# Side-chain preferences of a minibinder against a Microgenomates nucleotidyltransferase

The target was a nucleotidyltransferase from the Microgenomates group, or possibly one domain of it. Its largely helical binding site ran from an aromatic patch, across a charged and polar centre, to a ridge formed around a leucine and a proline.

Target sequence: MSDKRKDYRLYLLDIKSSCAKISKYTKGISETNFKKDHKTVDAVIKNLEVIGEAASKILPQIREKTHEIEWGKIVSMRNKLIHEYFDLNVDIVWETVTKDIPALKKQVNQALKK

The starting design was a 78-residue minibinder that laid two helices across this site: SYAEAVEAAVREFESTVGDIDAAFLAYLRKLEARGEATPEAIRKAYELKRRLLEREARNLLEVLEAIEELERERRRRQ

Predicted starting complex, target first:
Amino acid sequence: MSDKRKDYRLYLLDIKSSCAKISKYTKGISETNFKKDHKTVDAVIKNLEVIGEAASKILPQIREKTHEIEWGKIVSMRNKLIHEYFDLNVDIVWETVTKDIPALKKQVNQALKK
Amino acid sequence: SYAEAVEAAVREFESTVGDIDAAFLAYLRKLEARGEATPEAIRKAYELKRRLLEREARNLLEVLEAIEELERERRRRQ
């Protein structure tokens, strides 16, 4: 447990960093302009992938101890994005950015303050 | 427990594999409906599916090794 406690916090920091990047890239942008800005859409998708990968490496034992994070919602978010790898739906990406990312950012910040 | 952690990791992996397979099949149906189901498009879709499955398999092995290491550490301390 001792070595893994430090490791999982690094994954939480990766999630926090990617949430912050997504927020920065989409600050003040309209849905219409987001959908037309292919570079920003691609950058957002890359950071969503980082979030999913980092979350998947956090062990079940650690997830049980980090109640601040709604792990079921992160898994659902990640699985929803699997479809976007085959056939991108920018509406779904926008929905994820506006609905899921703010909550995740808050939850990860709370987990890190412990 | 160790057994519960292994079960949870495997269950998440199986759920994700199922989602990848479902997404692949749904995409093939979309390609067919669009008249875009060429051999090249189908091959590219399958290659993407294969890469996603390989990534998930590697991730599961990493997670299982980490769970096993935690259990070995726990047993050494008892």

No binder described here was made or assayed, and all structures and binding effects are predictions. In each trial a script applied two swaps to the best design so far, called the parent, so outcomes belong to pairs of swaps. Residues are the binder's unless assigned to the target.

## The first helix and the rim of the site

Trial 1 put tryptophan in place of Ala9, which grazed target Pro60, and tyrosine in place of Arg34, which formed a salt bridge with target Asp87. The variant's predicted binding was far weaker than the parent's. No reliable bound arrangement emerged. The indole may have been too large for the space beside target Pro60, and tyrosine could not preserve the ion pair.

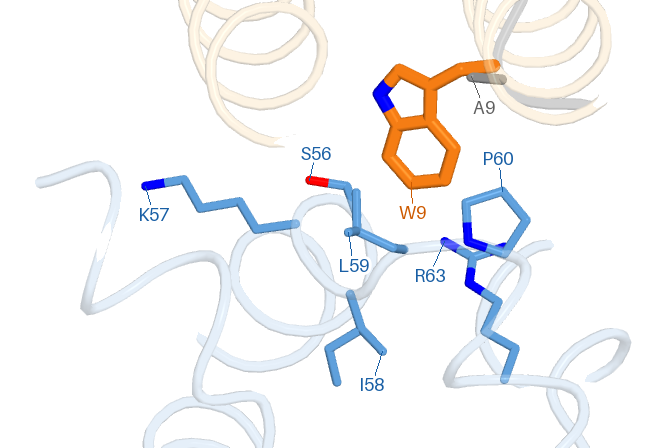
Tryptophan (orange) in place of Ala9 (gray), with target residues including Leu59, Pro60 and Arg63 in blue. In every panel, a dashed line is a polar contact in that particular model; the text counts only contacts that most of the models share.

Trial 2 introduced arginine in place of Tyr27, which lay against target Phe86 and Asp87, and phenylalanine in place of Glu62, which paired with target Lys57. This variant was predicted to bind more tightly, and it became the parent. Arg27 stayed on target Phe86, while Phe62 rested against target Arg5 and Lys57, whose long aliphatic stems can plausibly support a ring. Elsewhere, Asn59 gained a hydrogen bond to target Glu53, and Arg34 lost its salt bridge.

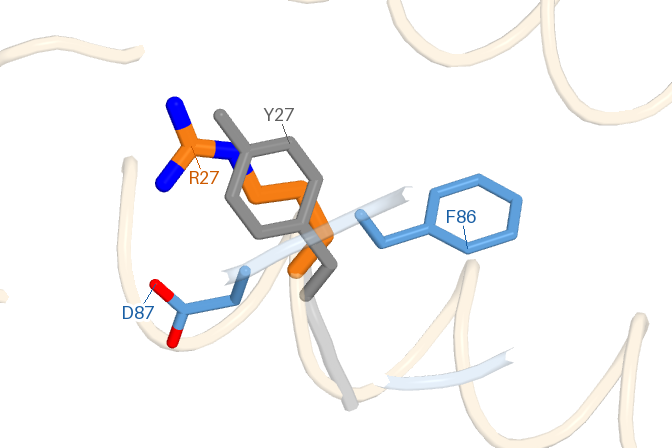
Arginine in place of Tyr27, beside target Phe86 and Asp87.

## The polar centre and its flanks

Trial 3 combined asparagine in place of Arg27, which touched target Phe86, with methionine in place of Asn59, the hydrogen-bond partner of target Glu53. The variant was expected to show far weaker binding than the parent. Asn27 still reached target Phe86, and Met59 lay against target Glu53 and Ser56 without the hydrogen bond. Covering a carboxylate with a nonpolar side chain may have contributed to the loss.

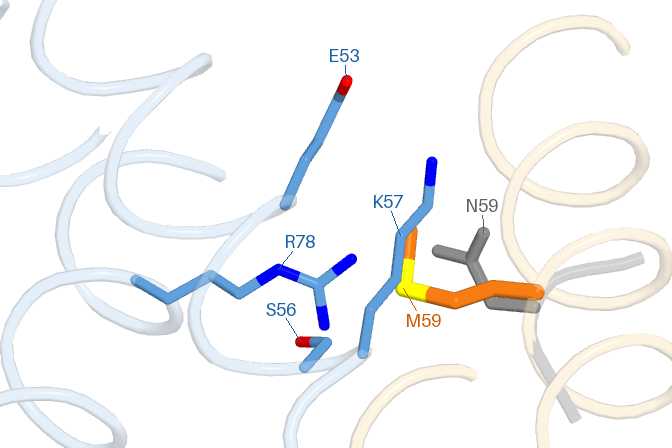
Methionine in place of Asn59, with target Glu53, Ser56, Lys57 and Arg78.

Trial 4 put aspartate in place of Leu48, which rested on target Tyr85 and Phe86, and phenylalanine in place of Asn59, which bonded to target Glu53. The computed verdict was that binding worsened greatly. The binder could not be placed with confidence. Both swaps were plausible mismatches, one bringing a charge to aromatic rings and the other a ring to polar groups.

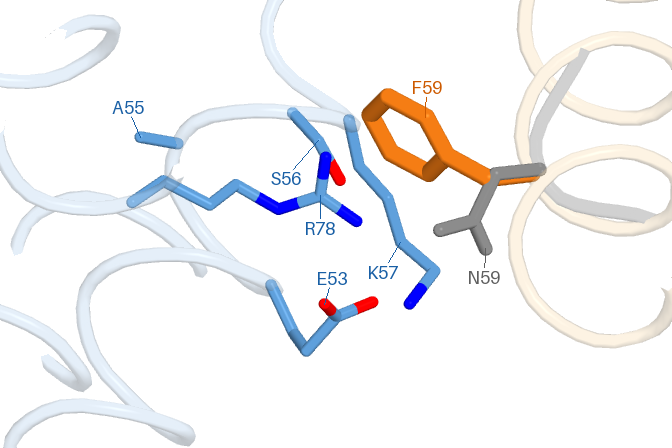
Phenylalanine in place of Asn59, overlaid on the parent's pose near target Glu53, Ser56 and Arg78.

Trial 5 used proline in place of Arg27 and methionine in place of Asn59, altering the contacts with target Phe86 and Glu53, respectively. The model estimated that the pair sharply diminished binding. Unlike trial 3, which shared the methionine, it gave no dependable complex. Proline lacks the amide hydrogen needed within a helix and probably disturbed the first one.

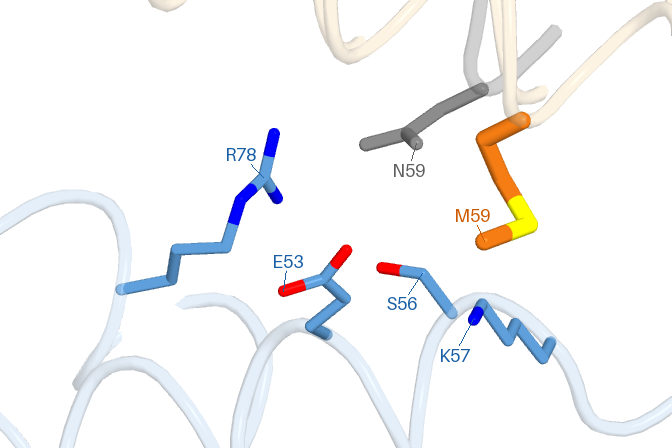
Methionine in place of Asn59, shown among target Glu53, Ser56, Lys57 and Arg78.

Trial 6 placed isoleucine in place of Ala5, which met target Pro60 and Gln61, and valine in place of Ile67, which met target Leu59 and Pro60. Together they were a large predicted loss for binding. Ile5 kept the same partners, but Val67 only brushed target Leu59 and Gln61. Adding bulk on one helix while removing it from the other may have spoiled the fit around the ridge.

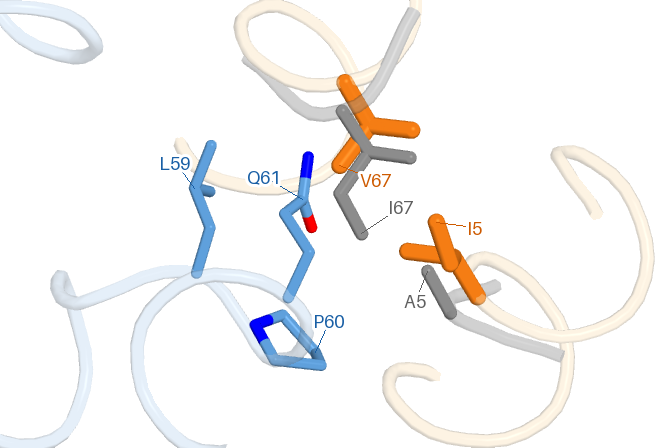
Isoleucine in place of Ala5 and valine in place of Ile67, around target Leu59, Pro60 and Gln61.

Trial 7 paired lysine in place of Ala45, at the fringe of target Phe86, with leucine in place of Asn59, the donor to target Glu53. Binding, as modelled, was much weaker than the parent's, and the binder's position was uncertain. Leucine is close to asparagine in size, which suggests that polarity mattered at position 59, although the lysine could also have been responsible.

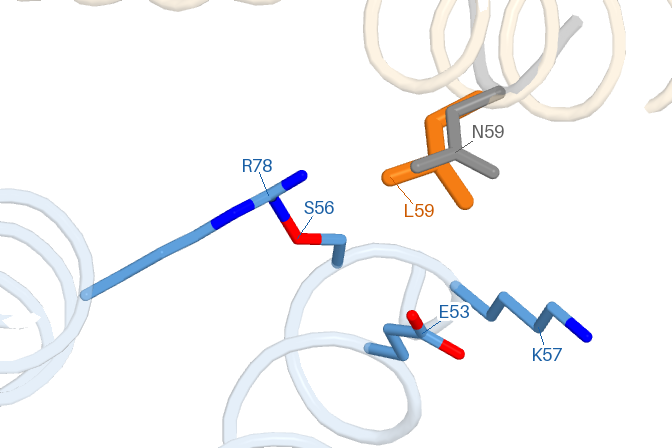
Leucine in place of Asn59, near target Glu53, Ser56, Lys57 and Arg78.

Trial 8 put tyrosine in place of Glu12, which formed a salt bridge with target Arg63, and glutamine in place of Phe24, which leaned on target Phe86. The variant was predicted to bind far less tightly than the parent. No trustworthy complex was obtained, perhaps because the first helix had given up an ion pair and an aromatic contact at once.

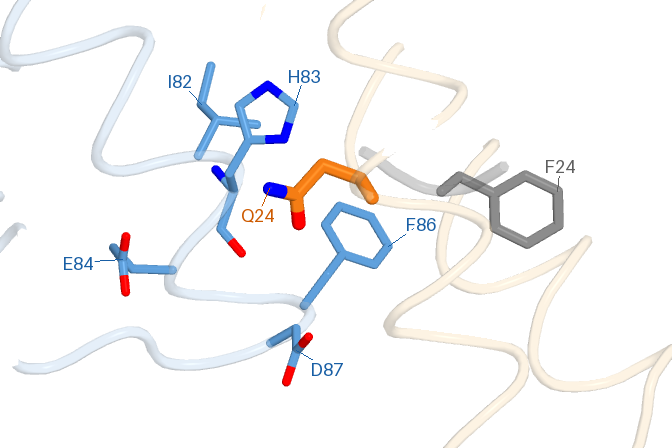
Glutamine in place of Phe24, overlaid on the parent's pose near target Ile82, His83 and Phe86.

## The ridge, the aromatic patch and the charges between

Trial 9 introduced glutamine in place of Tyr46, which had no lasting contact with the target, and glycine in place of Ala66, which touched target Arg5 and Leu59. The variant was expected to show stronger binding, and both swaps were carried forward. Gln46 remained off the interface, and Gly66 only skimmed target Lys4 and Leu59. These contacts do not explain the gain.

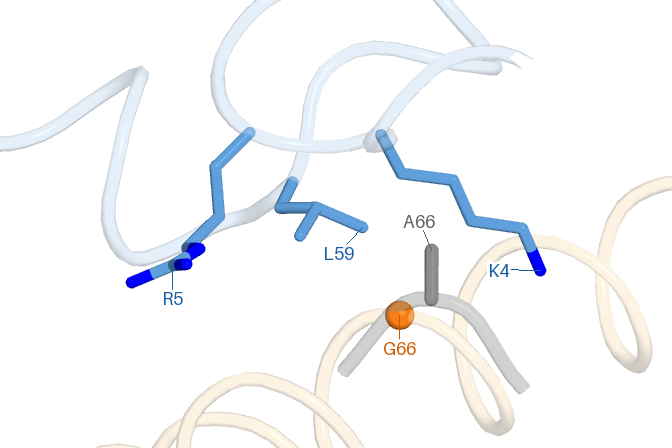
Glycine in place of Ala66, with target Lys4, Arg5 and Leu59.

Trial 10 put phenylalanine in place of Ala23, which sat against target His83 and Phe86, and proline in place of Arg27, also on target Phe86. By the computed verdict, binding worsened severely. Phe23 met target Asn79 and Lys80 instead, and Pro27 scarcely reached target Tyr85. Leu48 and Leu52 both lost target Phe86, suggesting that the large ring, a distorted helix or both had displaced the binder from the aromatic patch.

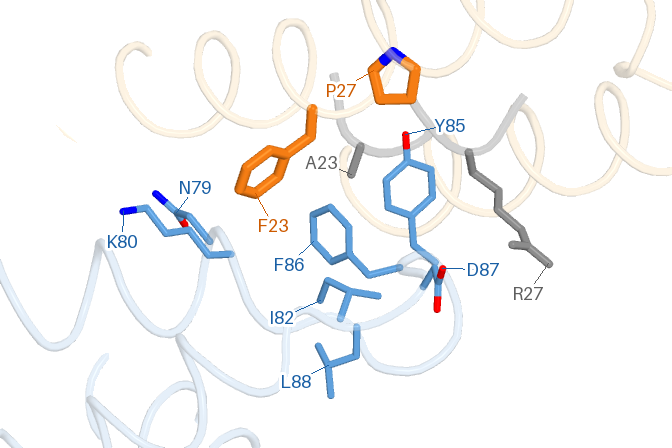
Phenylalanine in place of Ala23 and proline in place of Arg27, with target Asn79, Lys80, Tyr85 and Phe86.

Trial 11 combined lysine in place of Arg55, which bridged target Glu49 and Glu53, with glutamate in place of Phe62, which in this parent lay on target Tyr11 and Lys57. The model estimated that binding diminished. Lys55 kept only the bridge to target Glu53, and Glu62 hardly touched target Lys57. Arginine's broad guanidinium group probably spanned two carboxylates better, and the lost ring packing may have added to the cost.

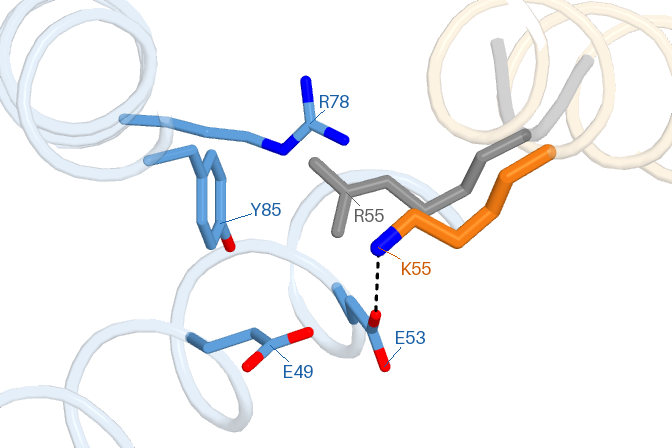
Lysine in place of Arg55, with target Glu49, Glu53, Arg78 and Tyr85.

Trial 12 used asparagine in place of Leu48, which covered target Tyr85 and Phe86, and glutamine in place of Glu56, which paired with target Arg78 close to target Glu53. The pair was a predicted loss for binding. Asn48 hydrogen-bonded to the backbone of target Tyr85 and still touched target Phe86, whereas Gln56 made no persistent contact. The new bond and reduced charge repulsion apparently did not repay the lost salt bridge and nonpolar packing.

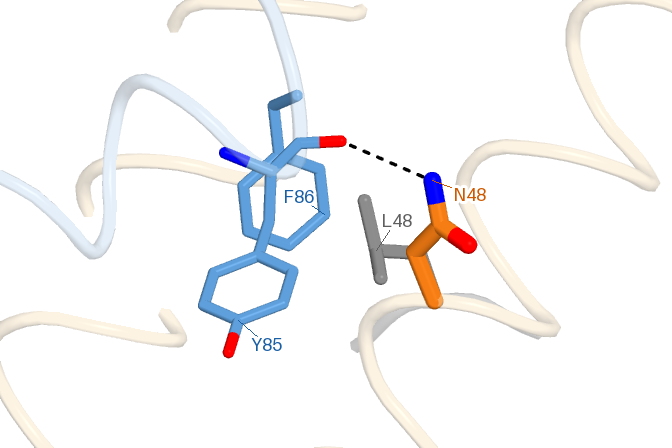
Asparagine in place of Leu48, beside target Tyr85 and Phe86.

## The second helix against the ridge

Trial 13 put serine in place of Gly66, which skimmed target Lys4 and Leu59, and threonine in place of Ile67, which rested on target Pro60. The variant's computed binding was weaker than the parent's. Ser66 settled on target Leu59, but Thr67 and Ala5 both lost their packing on target Pro60. The shorter, more polar threonine was probably a poorer partner for that ring.

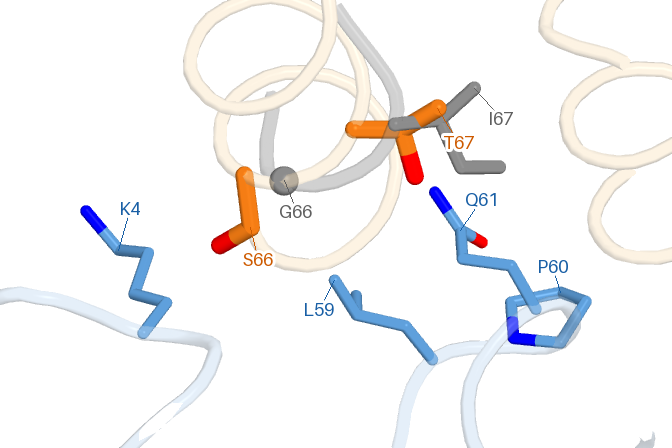
Serine in place of Gly66 and threonine in place of Ile67, near target Leu59, Pro60 and Gln61.

Trial 14 introduced glutamine in place of Lys49, in marginal contact with target Phe86, and proline in place of Gly66, in similarly light contact with target Lys4 and Leu59. This variant was predicted to bind less tightly than the parent. Gln49 remained marginal and Pro66 pressed on target Leu59, but Leu70 lost target Leu59 and Gln61. Proline may have bent the helix and drawn its next turn away.

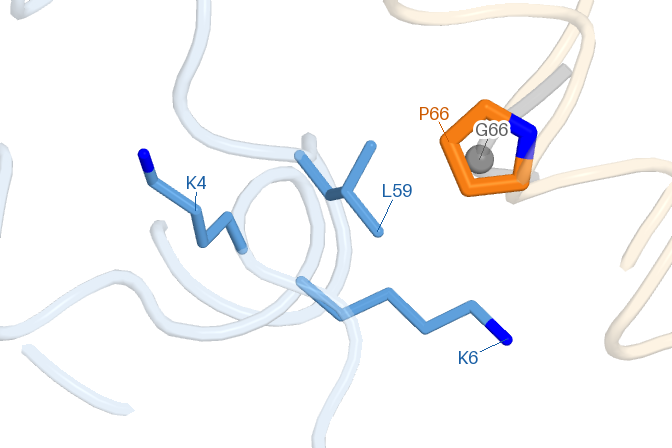
Proline in place of Gly66, with target Lys4, Lys6 and Leu59.

Trial 15 put alanine in place of Lys49, still at the edge of target Phe86, and phenylalanine in place of Leu70, which touched target Leu59 and Gln61. The variant was expected to show stronger binding and became the parent. Ala49 fitted against target Phe86, while Phe70 kept leucine's partners and added target Ile62. Ser15 also gained a hydrogen bond to target Asn79. Closer nonpolar packing at both ends of the site was a likely explanation.

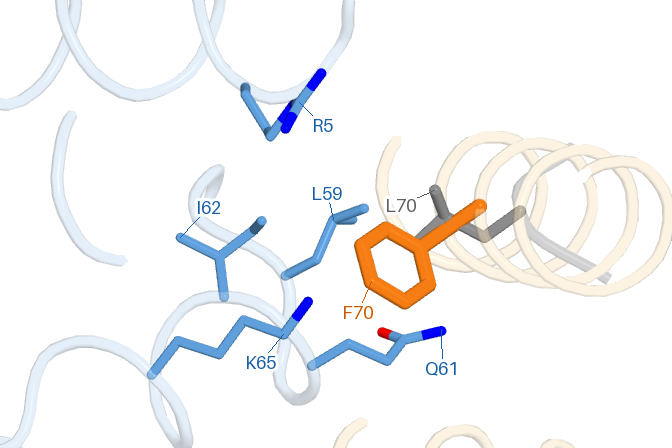
Phenylalanine in place of Leu70, with target Leu59, Gln61 and Ile62.

## Target Arg63 and the adjoining ridge

Trial 16 combined arginine in place of Glu12, which paired with target Arg63 and touched target Val75, with asparagine in place of Glu71, which grazed target Gln61. The modelled verdict was much worse binding. Arg12 hydrogen-bonded to the backbone of target Ser56 but lay close to target Arg63, and Asn71 had no lasting contact. Turning an attraction into a repulsion probably contributed.

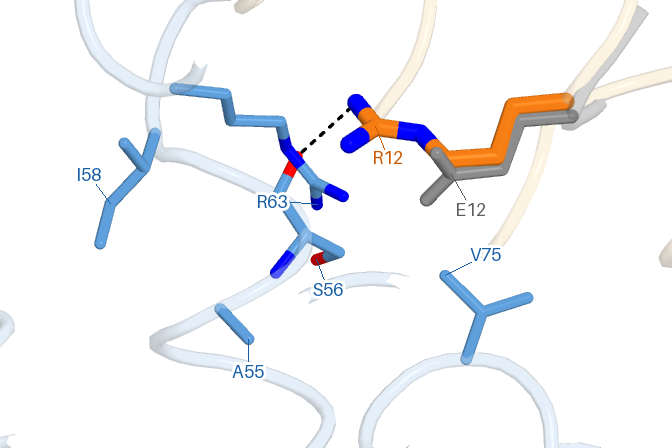
Arginine in place of Glu12, among target Ser56, Arg63 and Val75.

Trial 17 used tryptophan in place of Glu12, the partner of target Arg63 and Val75, and valine in place of Ile67, which lay on target Pro60 and Gln61. The model estimated that the pair greatly diminished binding. Trp12 spread over target Ala55, Ser56, Arg63 and Val75, while Val67 kept its partners and added a backbone hydrogen bond to target Gln61. Broader contact seemingly could not replace the salt bridge, and Thr16 and Asp19 also lost packing on target Ile82 and His83, respectively.

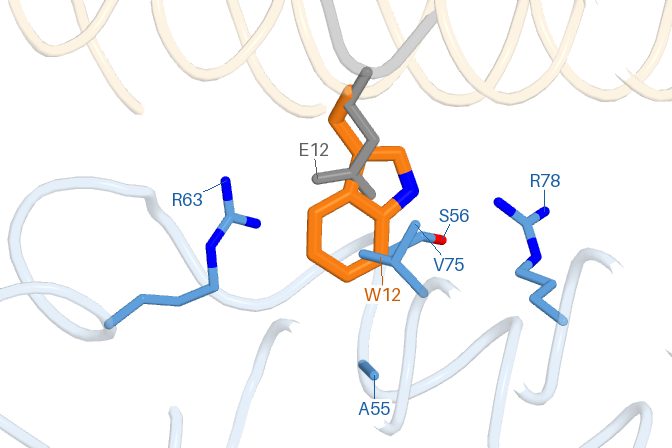
Tryptophan in place of Glu12, among target Ala55, Ser56, Arg63 and Val75.

Trial 18 put leucine in place of both Ile67, which met target Pro60 and Gln61, and Phe70, which covered target Leu59, Gln61 and Ile62. The swaps were a large predicted loss for binding. Leu67 moved to target Leu59, and Leu70 to target Arg5. Because both positions stayed hydrophobic, the ridge appeared to be sensitive to side-chain shape.

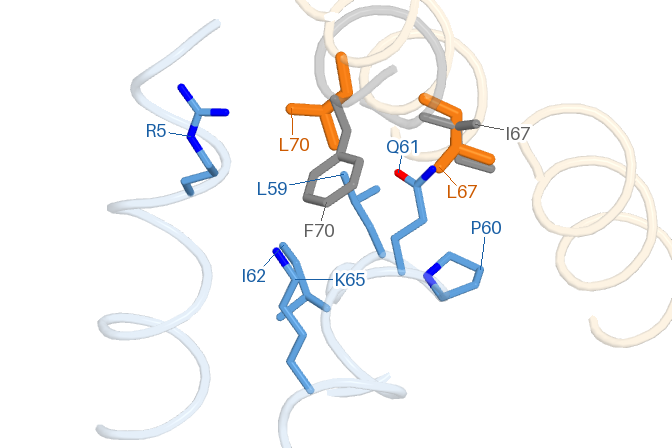
Leucine in place of both Ile67 and Phe70, with target Arg5, Leu59, Pro60, Gln61 and Ile62.

Trial 19 introduced tryptophan in place of Phe24, which leaned on target Phe86, and lysine in place of Val63, which touched target Leu59. The variant's predicted binding was weaker than the parent's. Both contacts persisted, and Lys63 hydrogen-bonded to the backbone of target Ser56. However, its charge approached target Arg63, and Phe70 lost target Leu59. Either effect, or the larger ring at position 24, could have been costly.

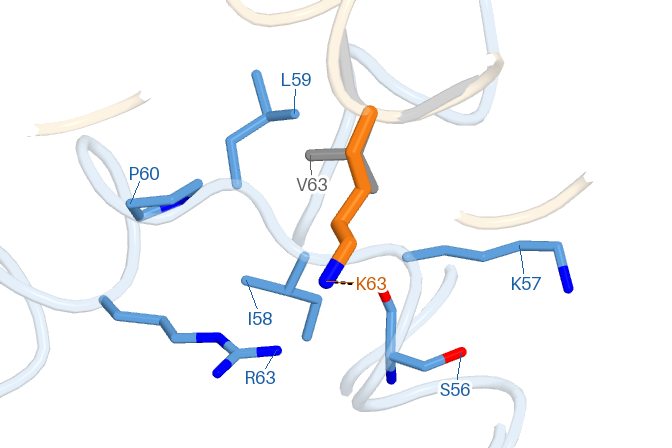
Lysine in place of Val63, near target Ser56, Leu59 and Arg63.

## The interface as a whole

The best design came from trial 15 and carried Arg27, Gln46, Ala49, Phe62, Gly66 and Phe70. It was predicted to bind far better than the starting design, through a confidently modelled interface.

Final sequence: SYAEAVEAAVREFESTVGDIDAAFLARLRKLEARGEATPEAIRKAQELARRLLEREARNLLFVLEGIEEFERERRRRQ

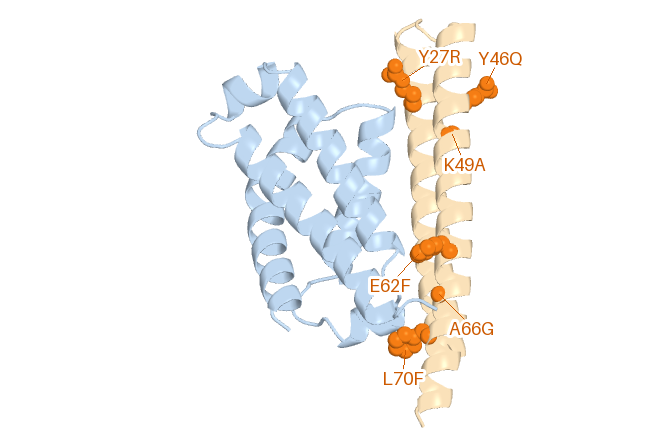
The final complex, with the target in pale blue, the binder in pale orange and side chains that differ from the start as orange spheres.

Although no swap was tested alone, the predictions favor a distinct chemistry for each part of the site. At the aromatic patch of target Tyr85 and Phe86, they favor a nonpolar cradle of Phe24, Leu48 and Leu52, with small side chains at positions 23 and 49 and Arg27 alongside.

In the centre, they favor matched charges and hydrogen bonds: Glu12 for target Arg63, Arg55 for target Glu49 and Glu53, Glu56 for target Arg78, and Asn59 for target Glu53 and Ser56. Ser15, Thr16 and Asp19 also bonded to target Asn79, but were never varied.

Along the target ridge from Leu59 to Ile62, they favor closely fitted hydrophobic groups, namely Val63, Ile67 and Phe70, with small residues at positions 5 and 66 and Phe62 nearby on target Lys57.

The predictions argue against proline within either helix, positive charge near target Arg63, nonpolar replacements for Asn59, aromatic replacements for Glu12, polar residues at positions 24 and 48, and even conservative changes to Ile67.